# Substitutions in a minibinder against 40S ribosomal protein S7

Target, 40S ribosomal protein S7: MKFTLQEIDAGSKKAIVISVPVPQLRSYQKIQSRLVRELEKKFSGKHVVIVANRRILPKPSRKMRNKMKQKRPRSRTLMAVHDAILEDICFPGEIIGKRIRVKLDGSKLIKVHLDKNQQTNVEHKVDTFQHVYKKLTGKDVVFEFPENVL

Starting minibinder: DDEIFFDADDDDDYYDYSEERREFLRLFKRLMGSESEEFDEEILEQLVDLIIDDEKLFIFLIVAIIFNANKYPERTERFADAIFDLFDERAAQ

The two are predicted to dock like this:
Amino acid sequence: MKFTLQEIDAGSKKAIVISVPVPQLRSYQKIQSRLVRELEKKFSGKHVVIVANRRILPKPSRKMRNKMKQKRPRSRTLMAVHDAILEDICFPGEIIGKRIRVKLDGSKLIKVHLDKNQQTNVEHKVDTFQHVYKKLTGKDVVFEFPENVL
Amino acid sequence: DDEIFFDADDDDDYYDYSEERREFLRLFKRLMGSESEEFDEEILEQLVDLIIDDEKLFIFLIVAIIFNANKYPERTERFADAIFDLFDERAAQ
């Protein structure tokens, strides 16, 4: 089983990103929470992010479309993989919404709305999440905790 | 139980293959592959002794836990609780 470790400069702190080749991380939330806590105790002064390593399948060309026996799963598209990476990064925060804004220079900014229930656990890490997501995907993101009404 | 493994050895380009990694795998396989519900305390202590001052082996432990949690979720959770409780005991001294 291949895994990778990467240290990223996340502004005022450094971040350790561990990419693990598992099908998903969400089914192991109790274990994942304990593992992140133990890692951050060991690497004091650094934030730890665990992501599942996912392969992005290319969009089929018109020429190749008829030769393929199986359709590309939606879970393997660029957008779906980037969405899944975002969910992994912000653990234990839960994404309740996203908004895309186009900046004046034409670049895009993703505003991610996180569930307020976890705000105290993740709000100190949001700068790290932004830098990690930019490094892994090239996309700009900011995190907000809007008032949540059932 | 002889199916409890992970293939970190196939990717030497990311981490040095070392005698410490071989010893880690031997101890881990004995703990996870045992049919006993109880983890051998002596083997757990040996594993903690091996890892406690080695950041690379600590990450290796974390990855081994994640990999095995997919196949053996309940035993892996019990193992994680047992070994990290030992780490906490050592830190309290």

All structures here were modeled, and every effect on binding is a prediction drawn from them, not a measurement.

1. The first mutant had tryptophan in place of Phe60 and leucine in place of Phe67, both in the binder's fourth helix. The predicted effect was strongly negative. Phe60 had only grazed the target's Phe3, and Phe67 had rested against its Met1. The mutant could not be placed on the target with confidence, so neither substitution could be singled out. The starting design remained the running best.

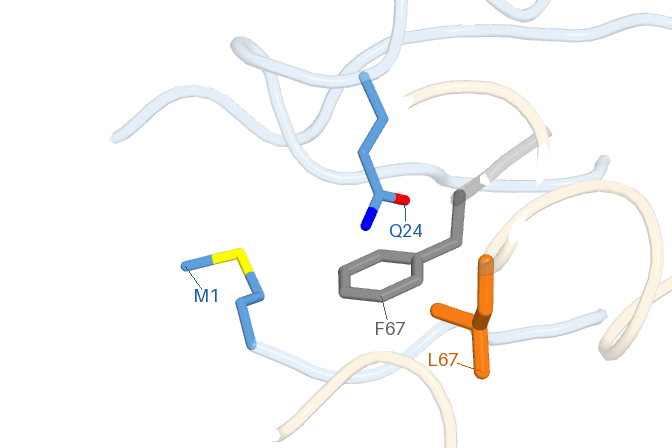
Leucine in place of Phe67 near target Met1 and Gln24, with the old side chain gray, the new one orange and target residues blue. Throughout, dashed lines are the polar contacts of just the one model drawn; the discussion ignores those that don't recur across predictions.

2. With tyrosine in place of Ile59 and lysine in place of Ile65, the binder was expected to be much weaker. These fourth-helix isoleucines had met nonpolar target residues: Phe3, Leu5 and Phe43 for Ile59, and Leu35 for Ile65. No reliable complex emerged. A bulky ring or a charge could each have upset such packing, and both were dropped.

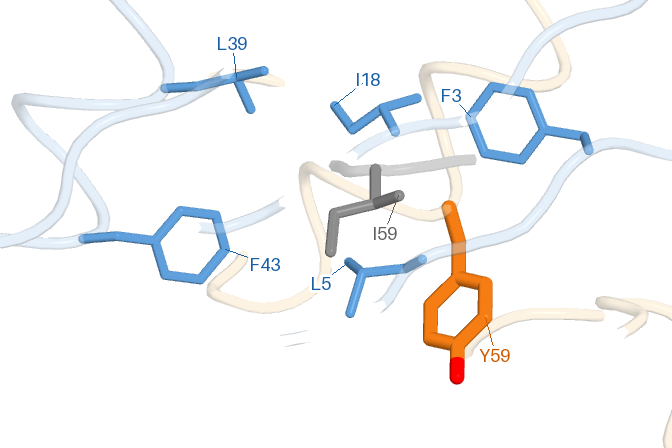
Tyrosine in place of Ile59, with target Phe3, Leu5, Ile18, Leu39 and Phe43.

3. Phenylalanine in place of Ile65, tested alone, was far inferior by the score. The contact with target Leu35 gave way to a model with no dependable binding position. Since phenylalanine is also hydrophobic, the result suggested that size and shape mattered here, and isoleucine stayed.

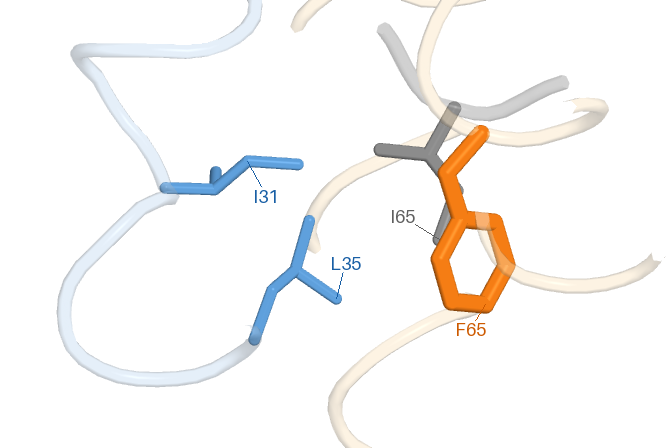
Phenylalanine in place of Ile65, beside target Ile31 and Leu35.

4. Leucine in place of Ile62, in the fourth helix, was combined with tyrosine in place of Pro73, in the fifth. The predicted effect was large and negative. Ile62 had lain against target Leu35 and Leu39, while Pro73 had brushed target Ile31. The mutant's placement was too uncertain to show whether the altered branching or the new ring was responsible. Neither was kept.

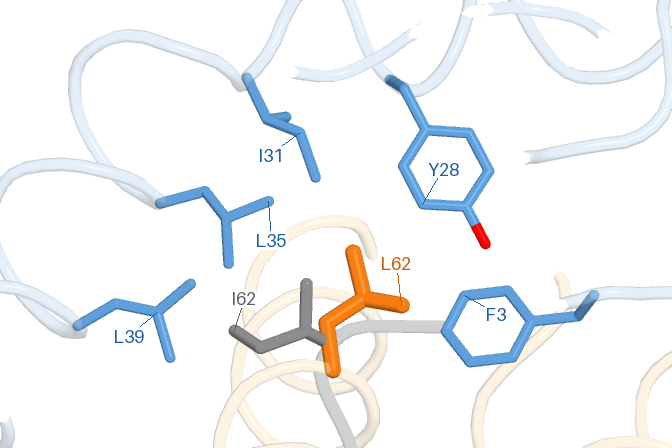
Leucine in place of Ile62, with target Phe3, Tyr28, Ile31, Leu35 and Leu39.

5. A mutant with glutamate in place of Phe5 and valine in place of Ala80 was expected to be a stronger binder. Position 5, in the binder's first strand, made no consistent target contact with either side chain. In the fifth helix, Ala80 had also lacked a partner, but valine reached target Arg34. Packing against the arginine's hydrocarbon stem may have helped, although valine was not tested alone. The pair became part of the running best.

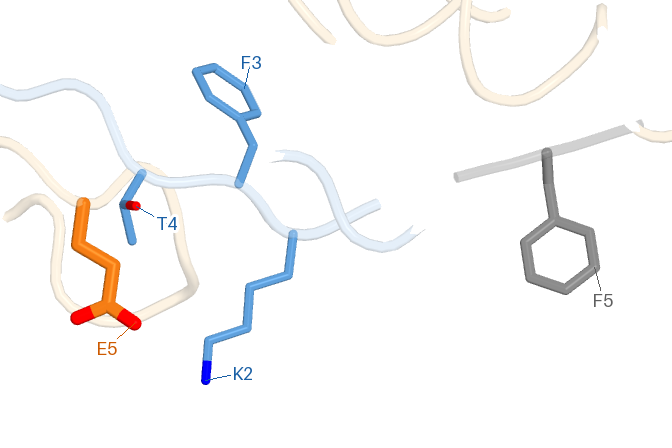
Glutamate in place of Phe5 near target Lys2, Phe3 and Thr4, with the old binder laid onto the new pose.

6. Leucine in place of Asp2 and phenylalanine in place of Ala8, in the loops flanking the first strand, had a positive predicted effect. Asp2 had scarcely touched target Glu7, whereas Leu2 formed a backbone hydrogen bond with target Leu5. Position 8 had no steady contact before or after. The binder shifted, and its Ile4 and Phe6 gained backbone bonds to target Phe3 and Met1, respectively. This strand pairing probably outweighed the packing lost by binder Phe58, Ile59 and Phe60. Both substitutions were carried forward.

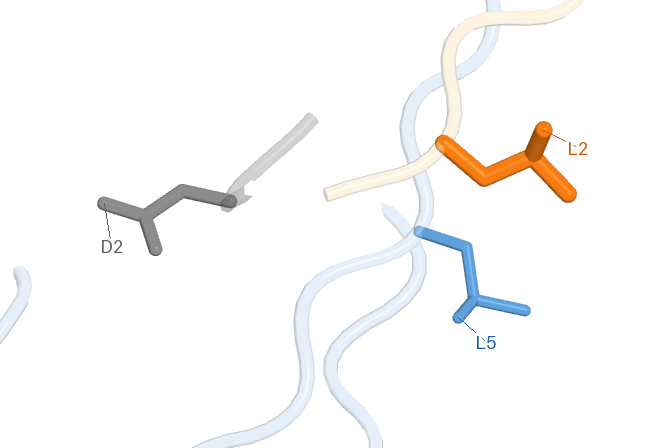
Leucine in place of Asp2 near target Leu5, with the old binder superimposed on the new pose.

7. Phenylalanine in place of Val63, in the fourth helix, was superior by the score. Valine had reached only target Phe3, but the ring covered Phe3, Thr4 and Leu5, apparently filling space along the target strand. The pairing also moved: binder Leu2 exchanged its backbone bond to target Leu5 for one to Glu7. Binder Asp1 lost its packing on target Gln6 and gained a salt bridge with Lys14, though it now lay near the like-charged Glu7. This mutant became the running best.

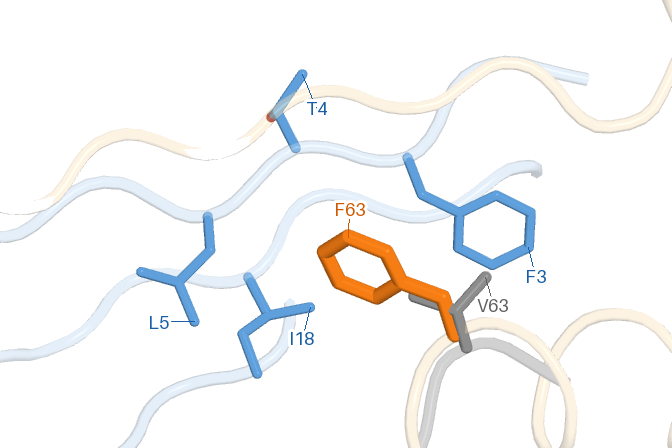
Phenylalanine in place of Val63, with target Phe3, Thr4, Leu5 and Ile18.

8. For isoleucine in place of Phe63, the predicted effect was negative. Like valine, isoleucine touched only target Phe3, giving up Thr4 and Leu5. Binder Asp1 also lost its salt bridge, and binder Leu2 its packing on target Leu5. A compact branched side chain seemed unable to span the site, so Phe63 was retained.

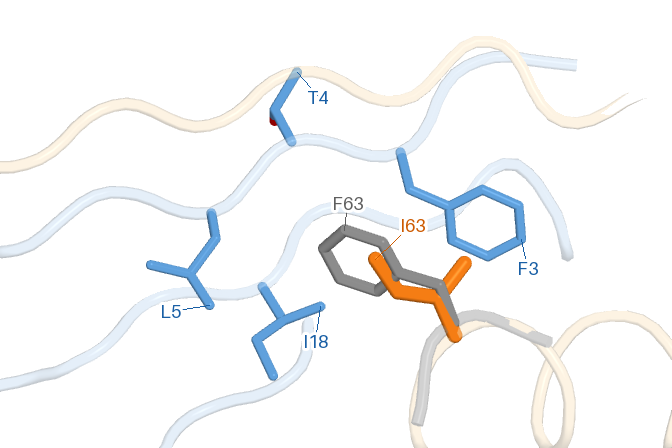
Isoleucine in place of Phe63, with target Phe3, Thr4, Leu5 and Ile18.

9. The next mutant carried tyrosine in place of Glu3 and histidine in place of Phe67, and was expected to bind more strongly. In the first strand, Glu3 had only skimmed target Leu5 and Gln6, whereas tyrosine lay against Gln6. His67 kept the contact with target Phe3 but lost Met1, as did the hydrogen bonds from binder Phe8 and Asp9. The tyrosine's broad face plausibly improved packing across the paired strands, but the two contributions were not separated. Both joined the running best.

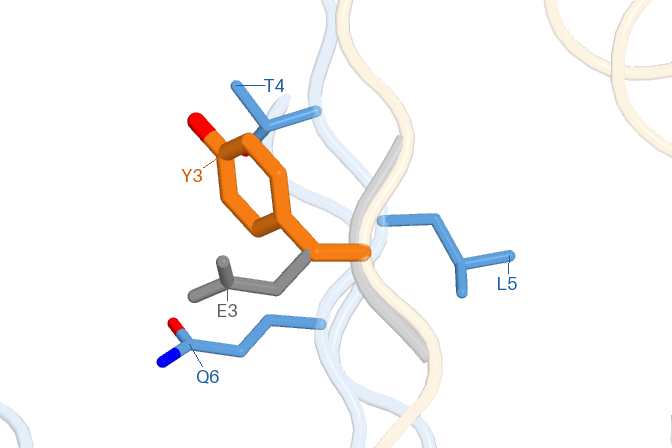
Tyrosine in place of Glu3, with target Thr4, Leu5 and Gln6.

10. Lysine in place of Glu55, in the fourth helix, left the score essentially unchanged. Glutamate had packed against target Phe43, and lysine touched both Phe43 and Lys42. Tolerance of either charge suggested that the contact relied on the hydrocarbon portion that the two side chains share. The running best kept Glu55.

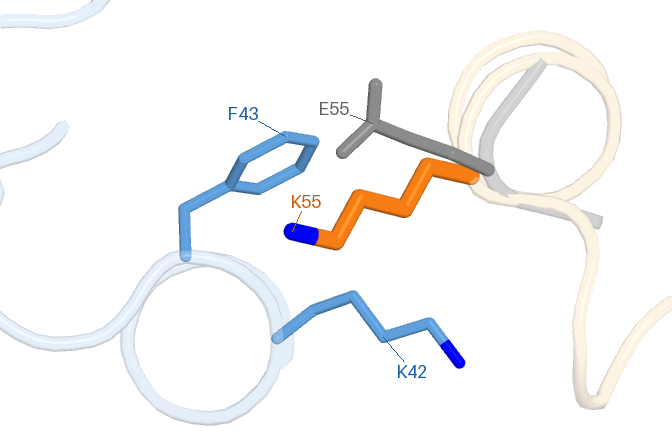
Lysine in place of Glu55, beside target Lys42 and Phe43.

11. Glutamine in place of Glu45, together with lysine in place of Glu55, had a neutral predicted effect. Position 45, in the third helix, had no lasting target contact in either form, and Lys55 simply preserved the packing on target Phe43. Making this part of the binder less acidic offered no evident advantage, and the pair was set aside.

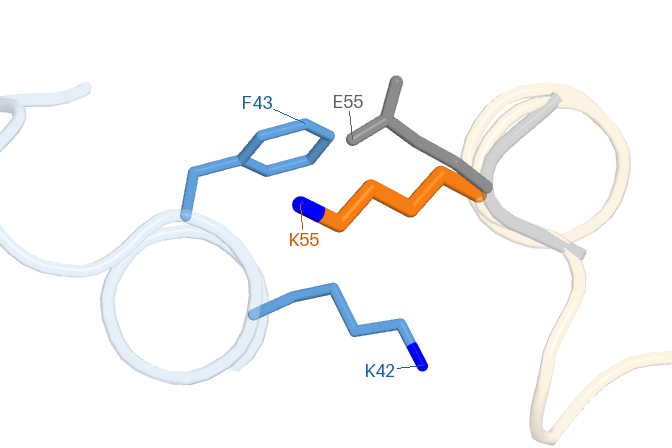
Lysine in place of Glu55 in the double mutant, with target Lys42 and Phe43.

12. With valine in place of Ile62 and serine in place of Asp88, binding was expected to be about the same. Valine, branched like isoleucine, maintained the contacts with target Leu35 and Leu39. In the fifth helix, Asp88 had formed salt bridges with target Arg34 and Lys41 while lying near Glu38; serine merely grazed Lys41. Relief of the repulsion from Glu38 may have offset the lost attractions. The running best was unchanged.

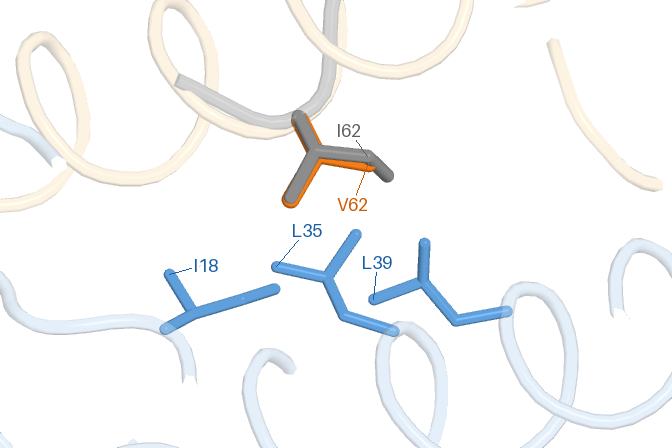
Valine in place of Ile62, with target Ile18, Leu35 and Leu39.

13. Isoleucine in place of Glu5 and tyrosine in place of Phe84 gave a mutant that was far inferior by the score. By this stage Glu5 packed against target Lys2 and Thr4 and formed a salt bridge with Lys2. Phe84, in the fifth helix, rested on target Leu35 and Glu38. The mutant yielded no trustworthy complex. Removing the charge or introducing a hydroxyl into a packed site could each have been costly, and neither substitution was adopted.

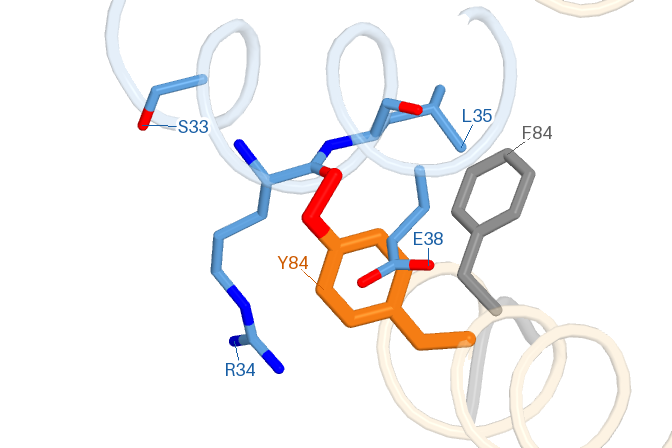
Tyrosine in place of Phe84, with target Ser33, Arg34, Leu35 and Glu38.

14. Leucine in place of Ala69, in the fourth helix, was expected to make a weaker binder. Alanine had lightly touched target Tyr28 and Ile31, while leucine pressed against both and Ser27. However, binder Asn70 lost its packing on target Val22, Thr76 on target Ile31, and Glu5 on target Lys2. The larger side chain may have wedged the neighboring surfaces apart, and alanine was kept.

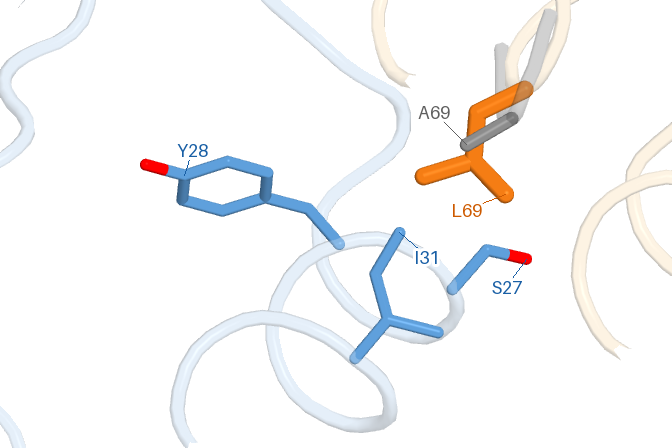
Leucine in place of Ala69, with target Ser27, Tyr28 and Ile31.

15. Serine in place of Asp1 and phenylalanine in place of Leu2, at the binder's amino terminus, made no appreciable difference to the score. Serine gave up both the salt bridge with target Lys14 and the repulsion from Glu7, losses that may have canceled. Phe2 kept the backbone bond to target Glu7 and the packing on Leu5, but traded contact with Phe43 for Glu7. Binder Glu5 also lost its packing on target Thr4. The running best stood.

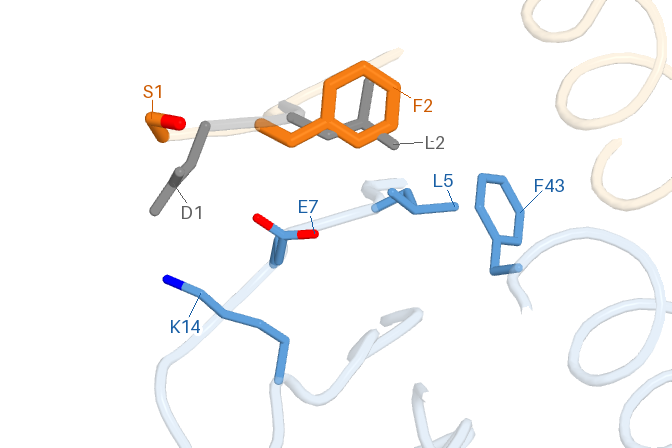
Phenylalanine in place of Leu2 and serine in place of Asp1, with target Leu5, Glu7, Lys14 and Phe43.

16. The predicted effect of tyrosine in place of Asp13, in the first helix, was negligible. Aspartate had made no steady target contact, and tyrosine only just reached target Lys2. The position seemed too peripheral for a ring to add useful packing, and the substitution was not retained.

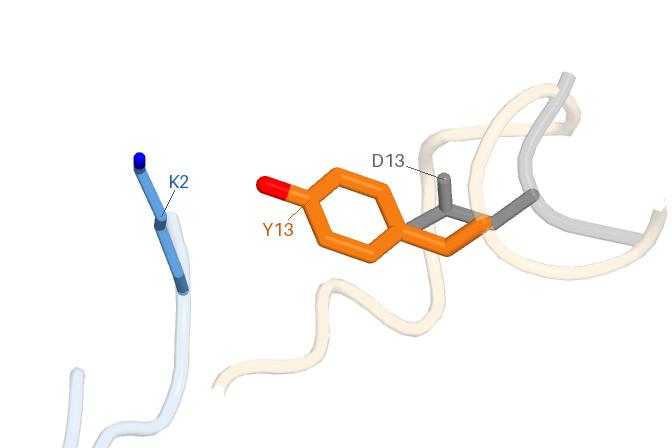
Tyrosine in place of Asp13, near target Lys2.

17. A mutant with serine in place of Glu5 and leucine in place of Phe63 was inferior by the score. Serine lost the salt bridge to target Lys2 and made only glancing contacts along that strand. Leucine held target Phe3 but not Thr4 or Leu5, and binder Asn70 moved its packing from target Val22 to Gln24. Either substitution could have accounted for the decline, and both were discarded.

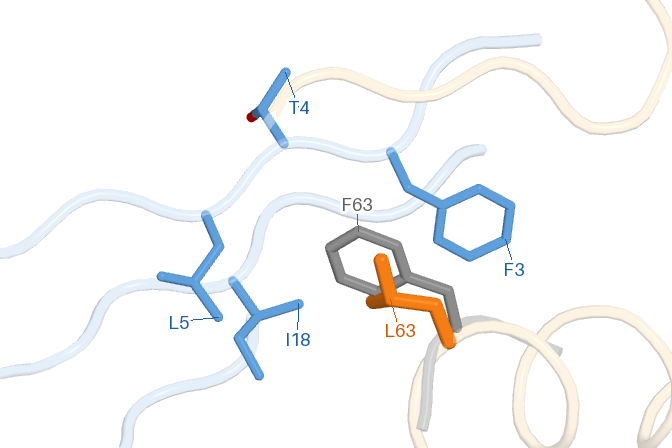
Leucine in place of Phe63, with target Phe3, Thr4, Leu5 and Ile18.

18. Phenylalanine in place of Leu2 with methionine in place of Phe63 was expected to weaken binding. Phe2 preserved the backbone bond to target Glu7 and the packing on Leu5 but lost Phe43, while methionine touched only target Phe3. Because Phe2 had been tolerated in mutant 15, albeit with a different partner, loss of the ring at position 63 was the likelier cause. Neither was carried forward.

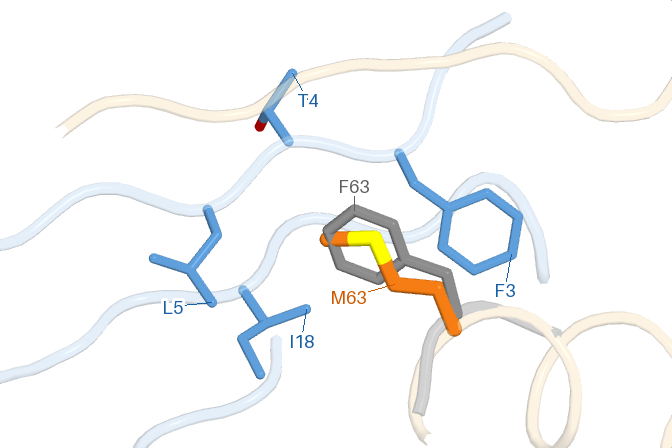
Methionine in place of Phe63, with target Phe3, Thr4, Leu5 and Ile18.

The best design overall was mutant 9, which had a confidently modeled interface and was expected to be a much stronger binder than the starting design. It had accumulated Leu2, Tyr3, Glu5, Phe8, Phe63, His67 and Val80.

Final minibinder: DLYIEFDFDDDDDYYDYSEERREFLRLFKRLMGSESEEFDEEILEQLVDLIIDDEKLFIFLIFAIIHNANKYPERTERFVDAIFDLFDERAAQ

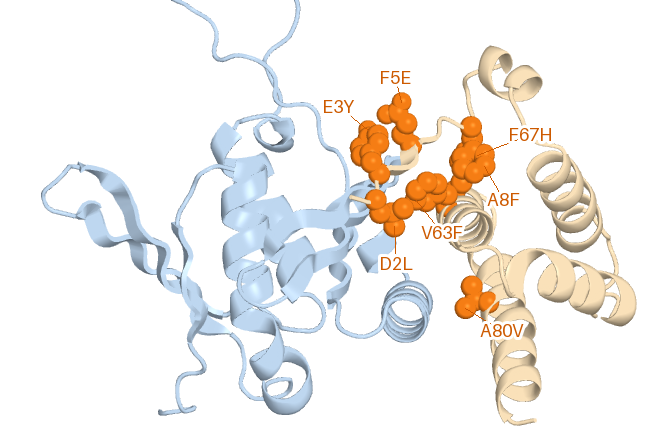
The final complex, with the target pale blue, the binder pale orange and side chains that differ from the start as orange spheres.

The predictions favored a binder that paired with the target's amino-terminal strand and covered the adjoining hydrophobic surface. Binder Leu2, Ile4 and Phe6 made backbone bonds to target Glu7, Leu5 and Phe3, respectively. The preferred side chains along this strand, each introduced in a double mutant, included tyrosine at position 3 against target Gln6 and glutamate at position 5 beside target Lys2.

The fourth helix supplied the nonpolar center. The clearest preference was for phenylalanine at position 63, which alone among the residues tried there spanned target Phe3, Thr4 and Leu5. Branched aliphatic side chains at binder positions 59, 62, 65 and 66, with Phe58 and Phe84, covered target residues including Leu5, Leu35, Leu39 and Phe43. In the fifth helix, Val80 packed on target Arg34, while Glu77, Asp81 and Asp85 met target Lys30 or Arg34 with complementary charges, although these three acids were never varied.

The predictions argued against an aliphatic side chain at position 63, a ring at 65 and added bulk at 69. Lysine at 65, tyrosine at 59, 73 or 84, tryptophan at 60, leucine at 62 or 67, and loss of glutamate at 5 also warranted caution, though each appeared only in unfavorable double mutants. The substitutions tried at binder positions 1, 13, 45, 55 and 88 brought little predicted gain or loss.